# A nanobody interface on a Rhodococcus antitoxin-domain protein

The surface covered by this nanobody combines short helices, strands and connecting loops, with charged residues bordering aromatic and aliphatic patches. It belongs to an Antitoxin Xre/MbcA/ParS-like toxin-binding domain-containing protein from Rhodococcus, of which the sequence may be one domain. All structures and outcomes described here are computed, and none is measured.

Target: MLYPNHPDADLRLKALREKVSLIRLPRGLNWEYPAFQFDIAARAVIPIAAYANVDLKAETDPWGALAWWETPIRIAGAQTPLELLARGQLTTRLVDILTAMRRQAM

Starting nanobody: QVQLVESGGGLVQPGGSLRLSCAASGSDFRYNSMGWYRQAPGKQRELVAHIVSAGNTNYADSVKGRFTISRDNAKNTVYLQMNSLKPEDTAVYYCNERDPFKLGVGIASPDSYTSWGQGTQVTVSS

Predicted structure:
Amino acid sequence: MLYPNHPDADLRLKALREKVSLIRLPRGLNWEYPAFQFDIAARAVIPIAAYANVDLKAETDPWGALAWWETPIRIAGAQTPLELLARGQLTTRLVDILTAMRRQAM
Amino acid sequence: QVQLVESGGGLVQPGGSLRLSCAASGSDFRYNSMGWYRQAPGKQRELVAHIVSAGNTNYADSVKGRFTISRDNAKNTVYLQMNSLKPEDTAVYYCNERDPFKLGVGIASPDSYTSWGQGTQVTVSS
């Protein structure tokens, strides 16, 4: 059974807003992309990683963005955002809290 | 494969100093974060000091002002300068490296993301 006539505005807004923001770092004559940003099996950018990288301005400040991903979080038992991502525990709410704290400290 | 070799541990009197070193091989050190952890008998391993690839540092409250983490990317080495040592600093100290190029969703083994040294004993006793 099909349920027509309800355009999914969230999905279309996501597709229009899916500006892929990625950390890339120079290596010789090429660029290398940290693998944590990708779901290898799905061959796709991980949505929560792209979400965080927008606020971190990863295209223009890749080292600053990487530093955020590598920094232990005191309230998470010294886990890093990378470790939370790998465990499926990084949420948009937590990203918003942590990026707001980073902007205050900068 | 990444190898981490700690050195510089030993026996020291309270108030003394030690400098730990951790030499890394098999990785592009400059992209990786480095940390020192410690584990006392019967206790869980705890973060002591951490330094990200860009050089920013973080410390456990119990060591702030006494310990300094630093890195030398040309030598693939991270250091922990430990001053004003106390008996409660007695532990095995482990070096840790995390490689952001090796972690991703759908990777079967996250163990390749992080590497640990074998540890070096620090004993602070009269």

Numbering is sequential along each chain rather than by an antibody scheme. Replacements are always in the binder. Each trial modifies the current lead, initially the starting nanobody, and is compared with it.

## CDR3 and the neighbouring loops

The first trial, Y113→F, removes the hydroxyl from a CDR3 tyrosine lying against target E83. The predicted effect is positive, and this becomes the current lead. The ring now meets target L82, a nonpolar neighbour that plausibly suits phenylalanine, and binder P100 gains a backbone hydrogen bond with target F36.

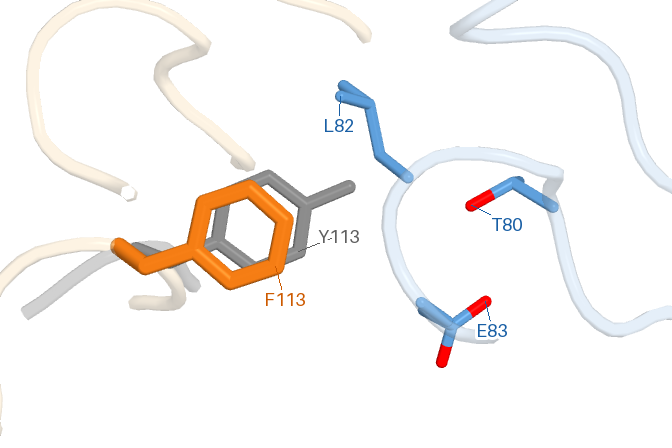
Y113→F beside target T80, L82 and E83, with the old side chain gray, the new one orange and target residues blue. In every panel, a dashed line is a polar contact in that particular model; the text goes by what most predictions agree on, which may be fewer bonds.

In S53→E + A54→R + L103→F, the CDR2 serine hydrogen-bonds to target E70, the alanine grazes target W63, and the CDR3 leucine contacts target F36, L82 and A86. The variant ranks far worse and has no reliable docked structure. Repulsion between the new glutamate and E70 is one possible cause.

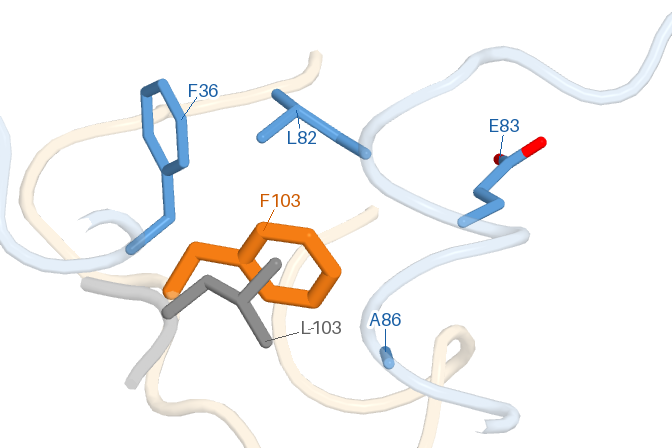
L103→F with target F36, L82, E83 and A86.

R30→I + L103→G pairs removal of that leucine side chain with a change in CDR1, where the arginine brushes target P26, R27 and W63. The predicted effect is neutral, and neither replacement is kept. I30 only skims W63, and G103 target A35 and F36. The leucine's packing appears dispensable, unless the two changes offset each other.

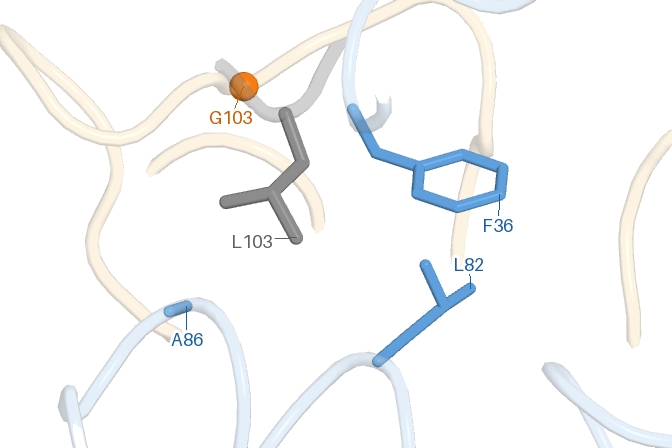
L103→G with target F36, L82 and A86.

L103→I + F113→L alters the same leucine, which also forms a backbone hydrogen bond with target F36, and the ring resting on target L82. The predicted effect is strongly negative. L113 still reaches L82, while I103 loses the bond and shifts to target I40. Since glycine was tolerated at 103, lost packing there is a weak explanation; isoleucine's branching may strain the loop, or position 113 may need its ring.

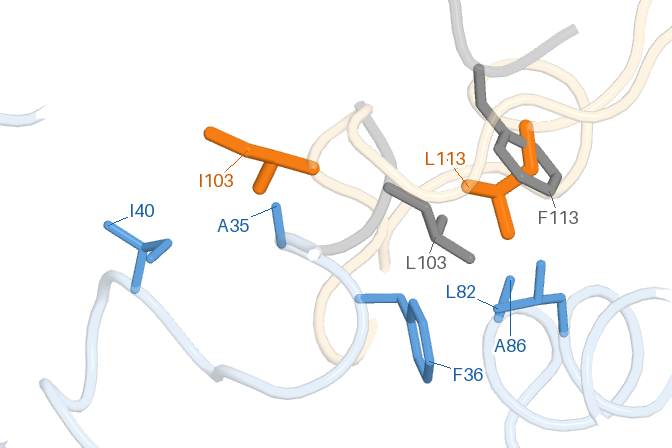
L103→I + F113→L with target A35, F36, I40, L82 and A86.

S33→N + A54→S enlarges a CDR1 serine set against target E70 and the alanine near target W63. This design ranks far worse. No dependable pose emerges, so crowding beside E70 is only a conjecture.

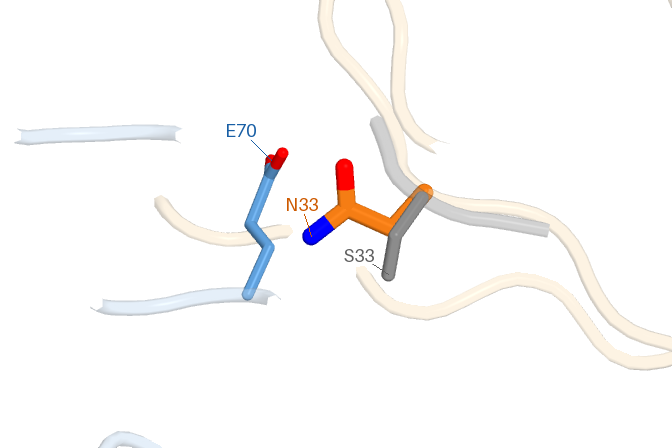
S33→N beside target E70, with the variant superimposed on the earlier design's pose.

With F101→L + G104→S, the trial changes a CDR3 ring spanning target L25, E32, Y33 and P34, and a glycine lightly touching target A35, F36 and F38. The predicted effect is large and negative. L101 retains only E32 and P34, S104 finds no stable partner, and binder P100 loses its backbone bonds to A35 and F36. Leucine probably covers this broad patch too poorly to hold the loop in place.

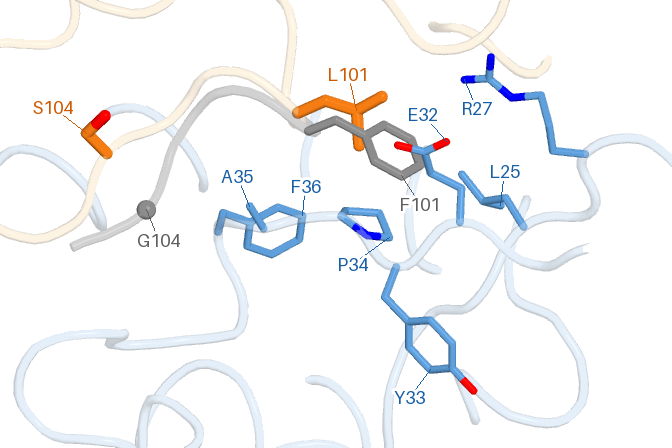
F101→L + G104→S with target L25, R27 and E32 through F36.

## Contacts across the three CDRs

R30→I + N58→T + I107→S involves three marginal contacts: the arginine near target P26, R27 and W63, the CDR2 asparagine near target T71 and P72, and the CDR3 isoleucine near target A35 and I40. The combination ranks better and becomes the current lead. T58 settles against P72, I30 grazes W63, and S107 has no persistent contact. Threonine's methyl group may suit the proline ring, although no replacement is isolated here.

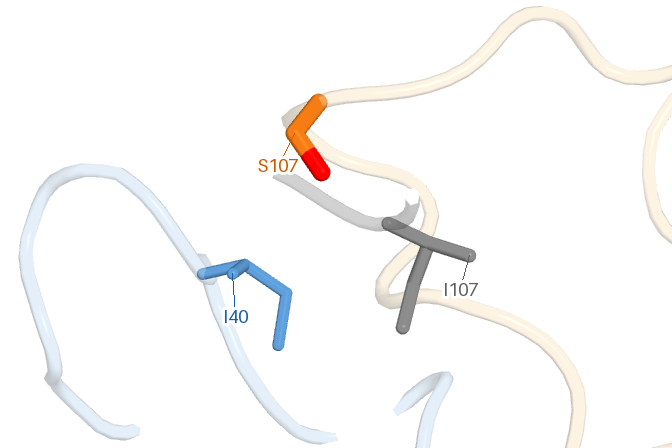
I107→S near target I40, with the old binder superimposed on the new pose.

R98→Y + K102→I + V105→L removes a salt bridge to target E83, a lysine skimming target A35 and F36, and a valine touching target L85. The result ranks far worse. Y98 moves to target L82 and L105 to F36, I102 remains peripheral, and binder P100 loses its backbone bond to F36. The added hydrophobic contacts seemingly cannot make up for the lost polar ones.

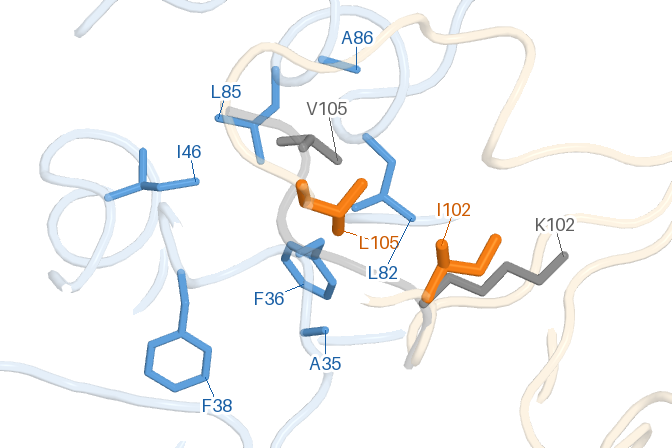
V105→L and K102→I with target A35, F36, F38, I46, L82, L85 and A86.

In V52→D + S107→K + F113→I, the valine sits against target A67, E70 and T71, the serine has no steady partner, and the ring contacts target L82 and A86. The predicted effect is strongly negative, and the complex cannot be placed with confidence. A partly buried aspartate beside E70 would be costly, though the other replacements may contribute.

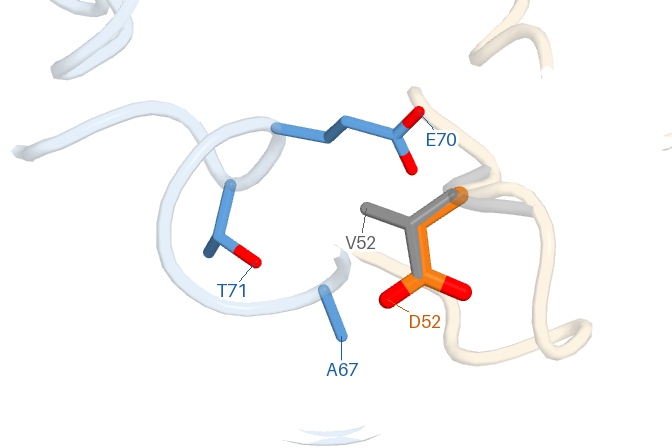
V52→D with target A67, E70 and T71.

Y31→F + G104→T changes a CDR1 tyrosine that lies on target L25, R27 and W63 and hydrogen-bonds to the P26 backbone, along with the glycine near target A35, F36 and F38. The predicted effect is positive, and both enter the current lead. F31 preserves the packing without the bond, and T104 lightly touches A35, F38 and I40. Binder L103 regains its backbone bond to F36 and its contact with target L82, so threonine may favor a useful loop shape.

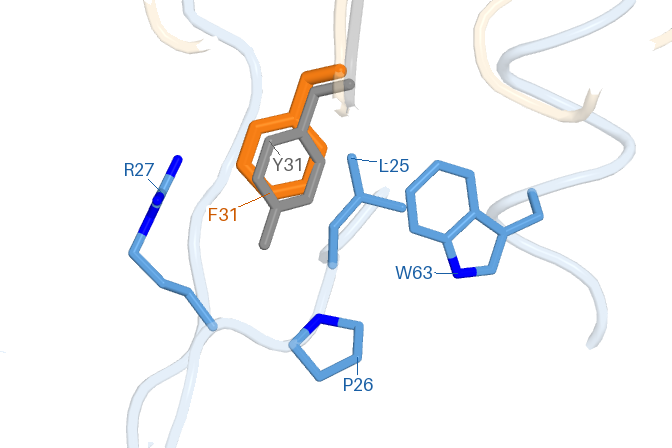
Y31→F with target L25, P26, R27 and W63.

T58→I + P110→M enlarges residues resting on target P72 and A86, respectively. The design ranks far worse. I58 shifts to target T71, M110 reaches target E83 as well as A86, and binder L103 loses its backbone bond to F36. Removing proline may loosen CDR3, or isoleucine may fit CDR2's site poorly.

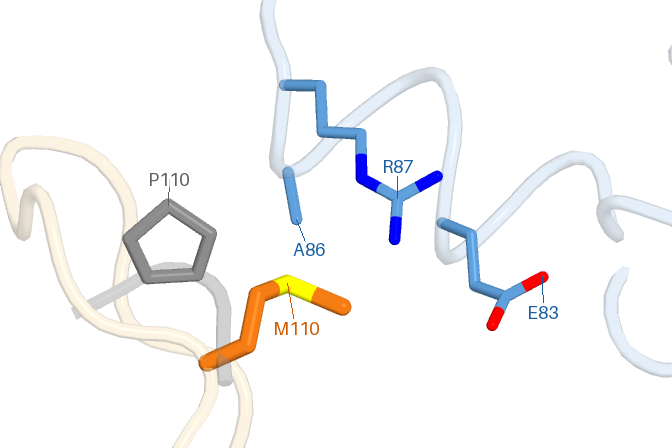
P110→M with target E83, A86 and R87.

## CDR3 along the target's loops and short helices

F101→I alone replaces the ring that covers target L25, E32, Y33 and P34. Its predicted effect is strongly negative. Like leucine, isoleucine keeps E32 and P34 but loses L25 and Y33. It gains a backbone bond to target A35, while binder P100 loses the one to F36. Hydrophobicity alone appears insufficient without a ring's broad, flat face.

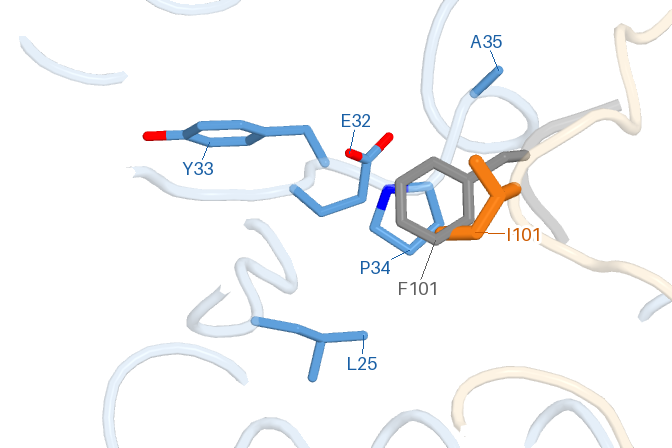
F101→I with target L25, E32, Y33, P34 and A35.

G106→H adds a side chain where the binder has no lasting target contact. This replacement ranks far worse. Histidine does reach target A41, so the contacts do not explain the decline; the loop may need a backbone conformation accessible mainly to glycine.

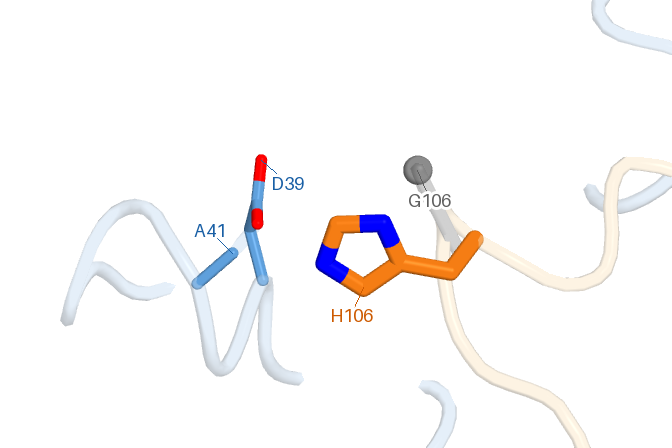
G106→H near target D39 and A41.

F31→Y + L103→G restores the hydroxyl to the ring on target L25, R27 and W63, and removes the leucine that contacts target F36, L82 and A86. The pair ranks better and becomes the current lead. Y31 recovers its bond to the P26 backbone. G103 makes only faint contacts, but binder T104 now meets A86, V105 forms a backbone bond with target I40, and F101 reaches R27. Glycine may let the loop reseat with threonine beside it, a neighbour absent when L103→G was first tried. The hydroxyl's own contribution remains unresolved.

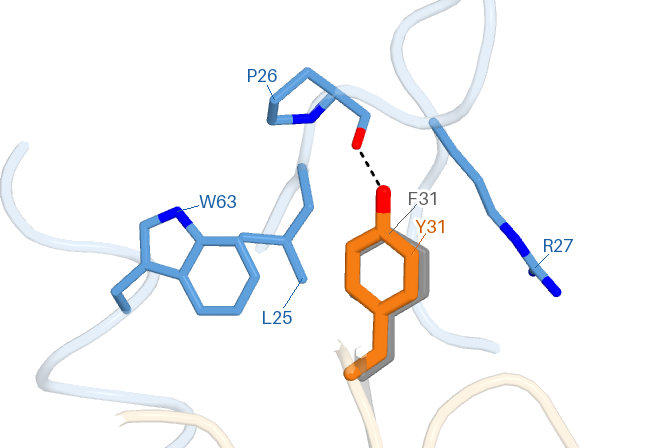
F31→Y with target L25, P26, R27 and W63.

## The charged borders and adjacent sites

S33→Y + G106→F puts rings in place of the serine against target E70 and the glycine, whose backbone now bonds to target A41. The predicted effect is strongly negative, with no credible pose. Both positions may be intolerant of bulk, in keeping with the earlier asparagine and histidine variants.

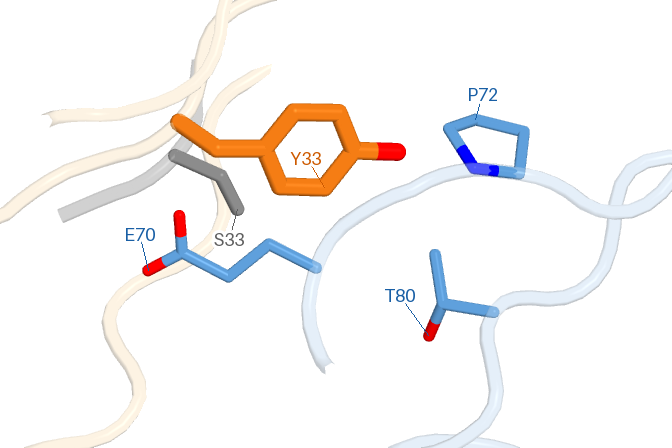
S33→Y with target E70, P72 and T80.

D28→Y + R98→L removes salt bridges to target R27 and E83, respectively. The variant ranks far worse. Y28 lies on R27 and L98 on target T80, L82 and E83, while binder Y31 and F101 lose contact with R27. Packing is probably a poor substitute for charge pairing at one or both sites.

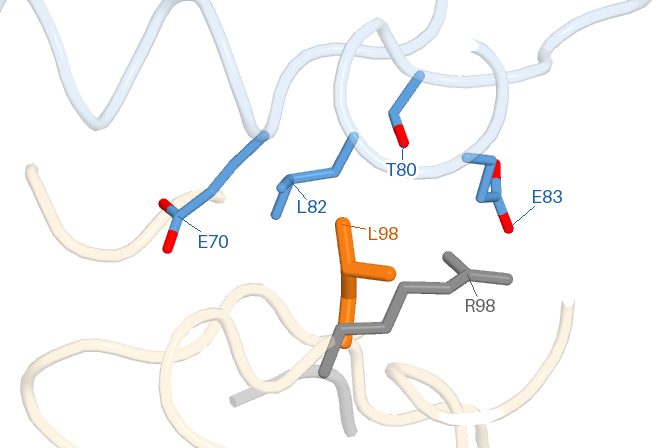
R98→L with target E70, T80, L82 and E83.

R98→S + F101→W changes the arginine paired with target E83 and the ring on target L25, R27, E32, Y33 and P34. It ranks worse, though by less than the other variants lacking R98. Tryptophan preserves the ring's contacts, whereas S98 merely brushes target L82, and binder V105 and G106 lose their backbone bonds to target I40 and A41. The missing salt bridge is a likely contributor, but a cost from the larger ring cannot be excluded.

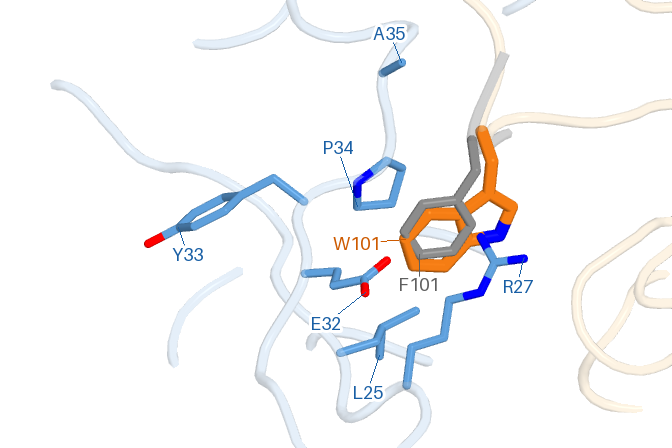
F101→W with target L25, R27, E32, Y33, P34 and A35.

## The resulting interface

The best design is the lead produced by F31→Y + L103→G. It ranks far better than the start and has a confidently predicted interface. Its net changes are R30→I + N58→T + L103→G + G104→T + I107→S + Y113→F.

Final nanobody: QVQLVESGGGLVQPGGSLRLSCAASGSDFIYNSMGWYRQAPGKQRELVAHIVSAGNTTYADSVKGRFTISRDNAKNTVYLQMNSLKPEDTAVYYCNERDPFKGTVGSASPDSFTSWGQGTQVTVSS

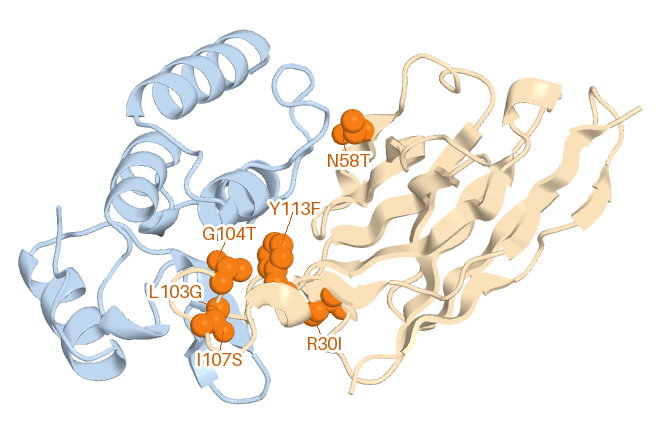
The whole final complex, with the target pale blue, the binder pale orange and side chains that differ from the start as orange spheres.

The predictions favor aromatic rings at three binder positions: 31 against target L25, R27 and W63, 101 across the L25 and E32–P34 patch, and 113 beside L82. They also favor keeping binder D28 and R98 opposite target R27 and E83. Around target E70 and P72, compact residues are preferred: binder S33, V52, S53 and T58. Framework L47 against target P72 and D61 paired with target R74 also contribute contacts, but are untested.

CDR3 appears to depend as much on shape as on side chains, with binder P100, V105 and G106 making backbone bonds to target A35, F36, I40 and A41, and G103 and T104 suiting that arrangement. The clearest changes to avoid are an aliphatic residue at 101 and a bulky one at 106. Evidence from combined replacements also argues against losing R98 or P110, or bringing acidic or large side chains close to target E70.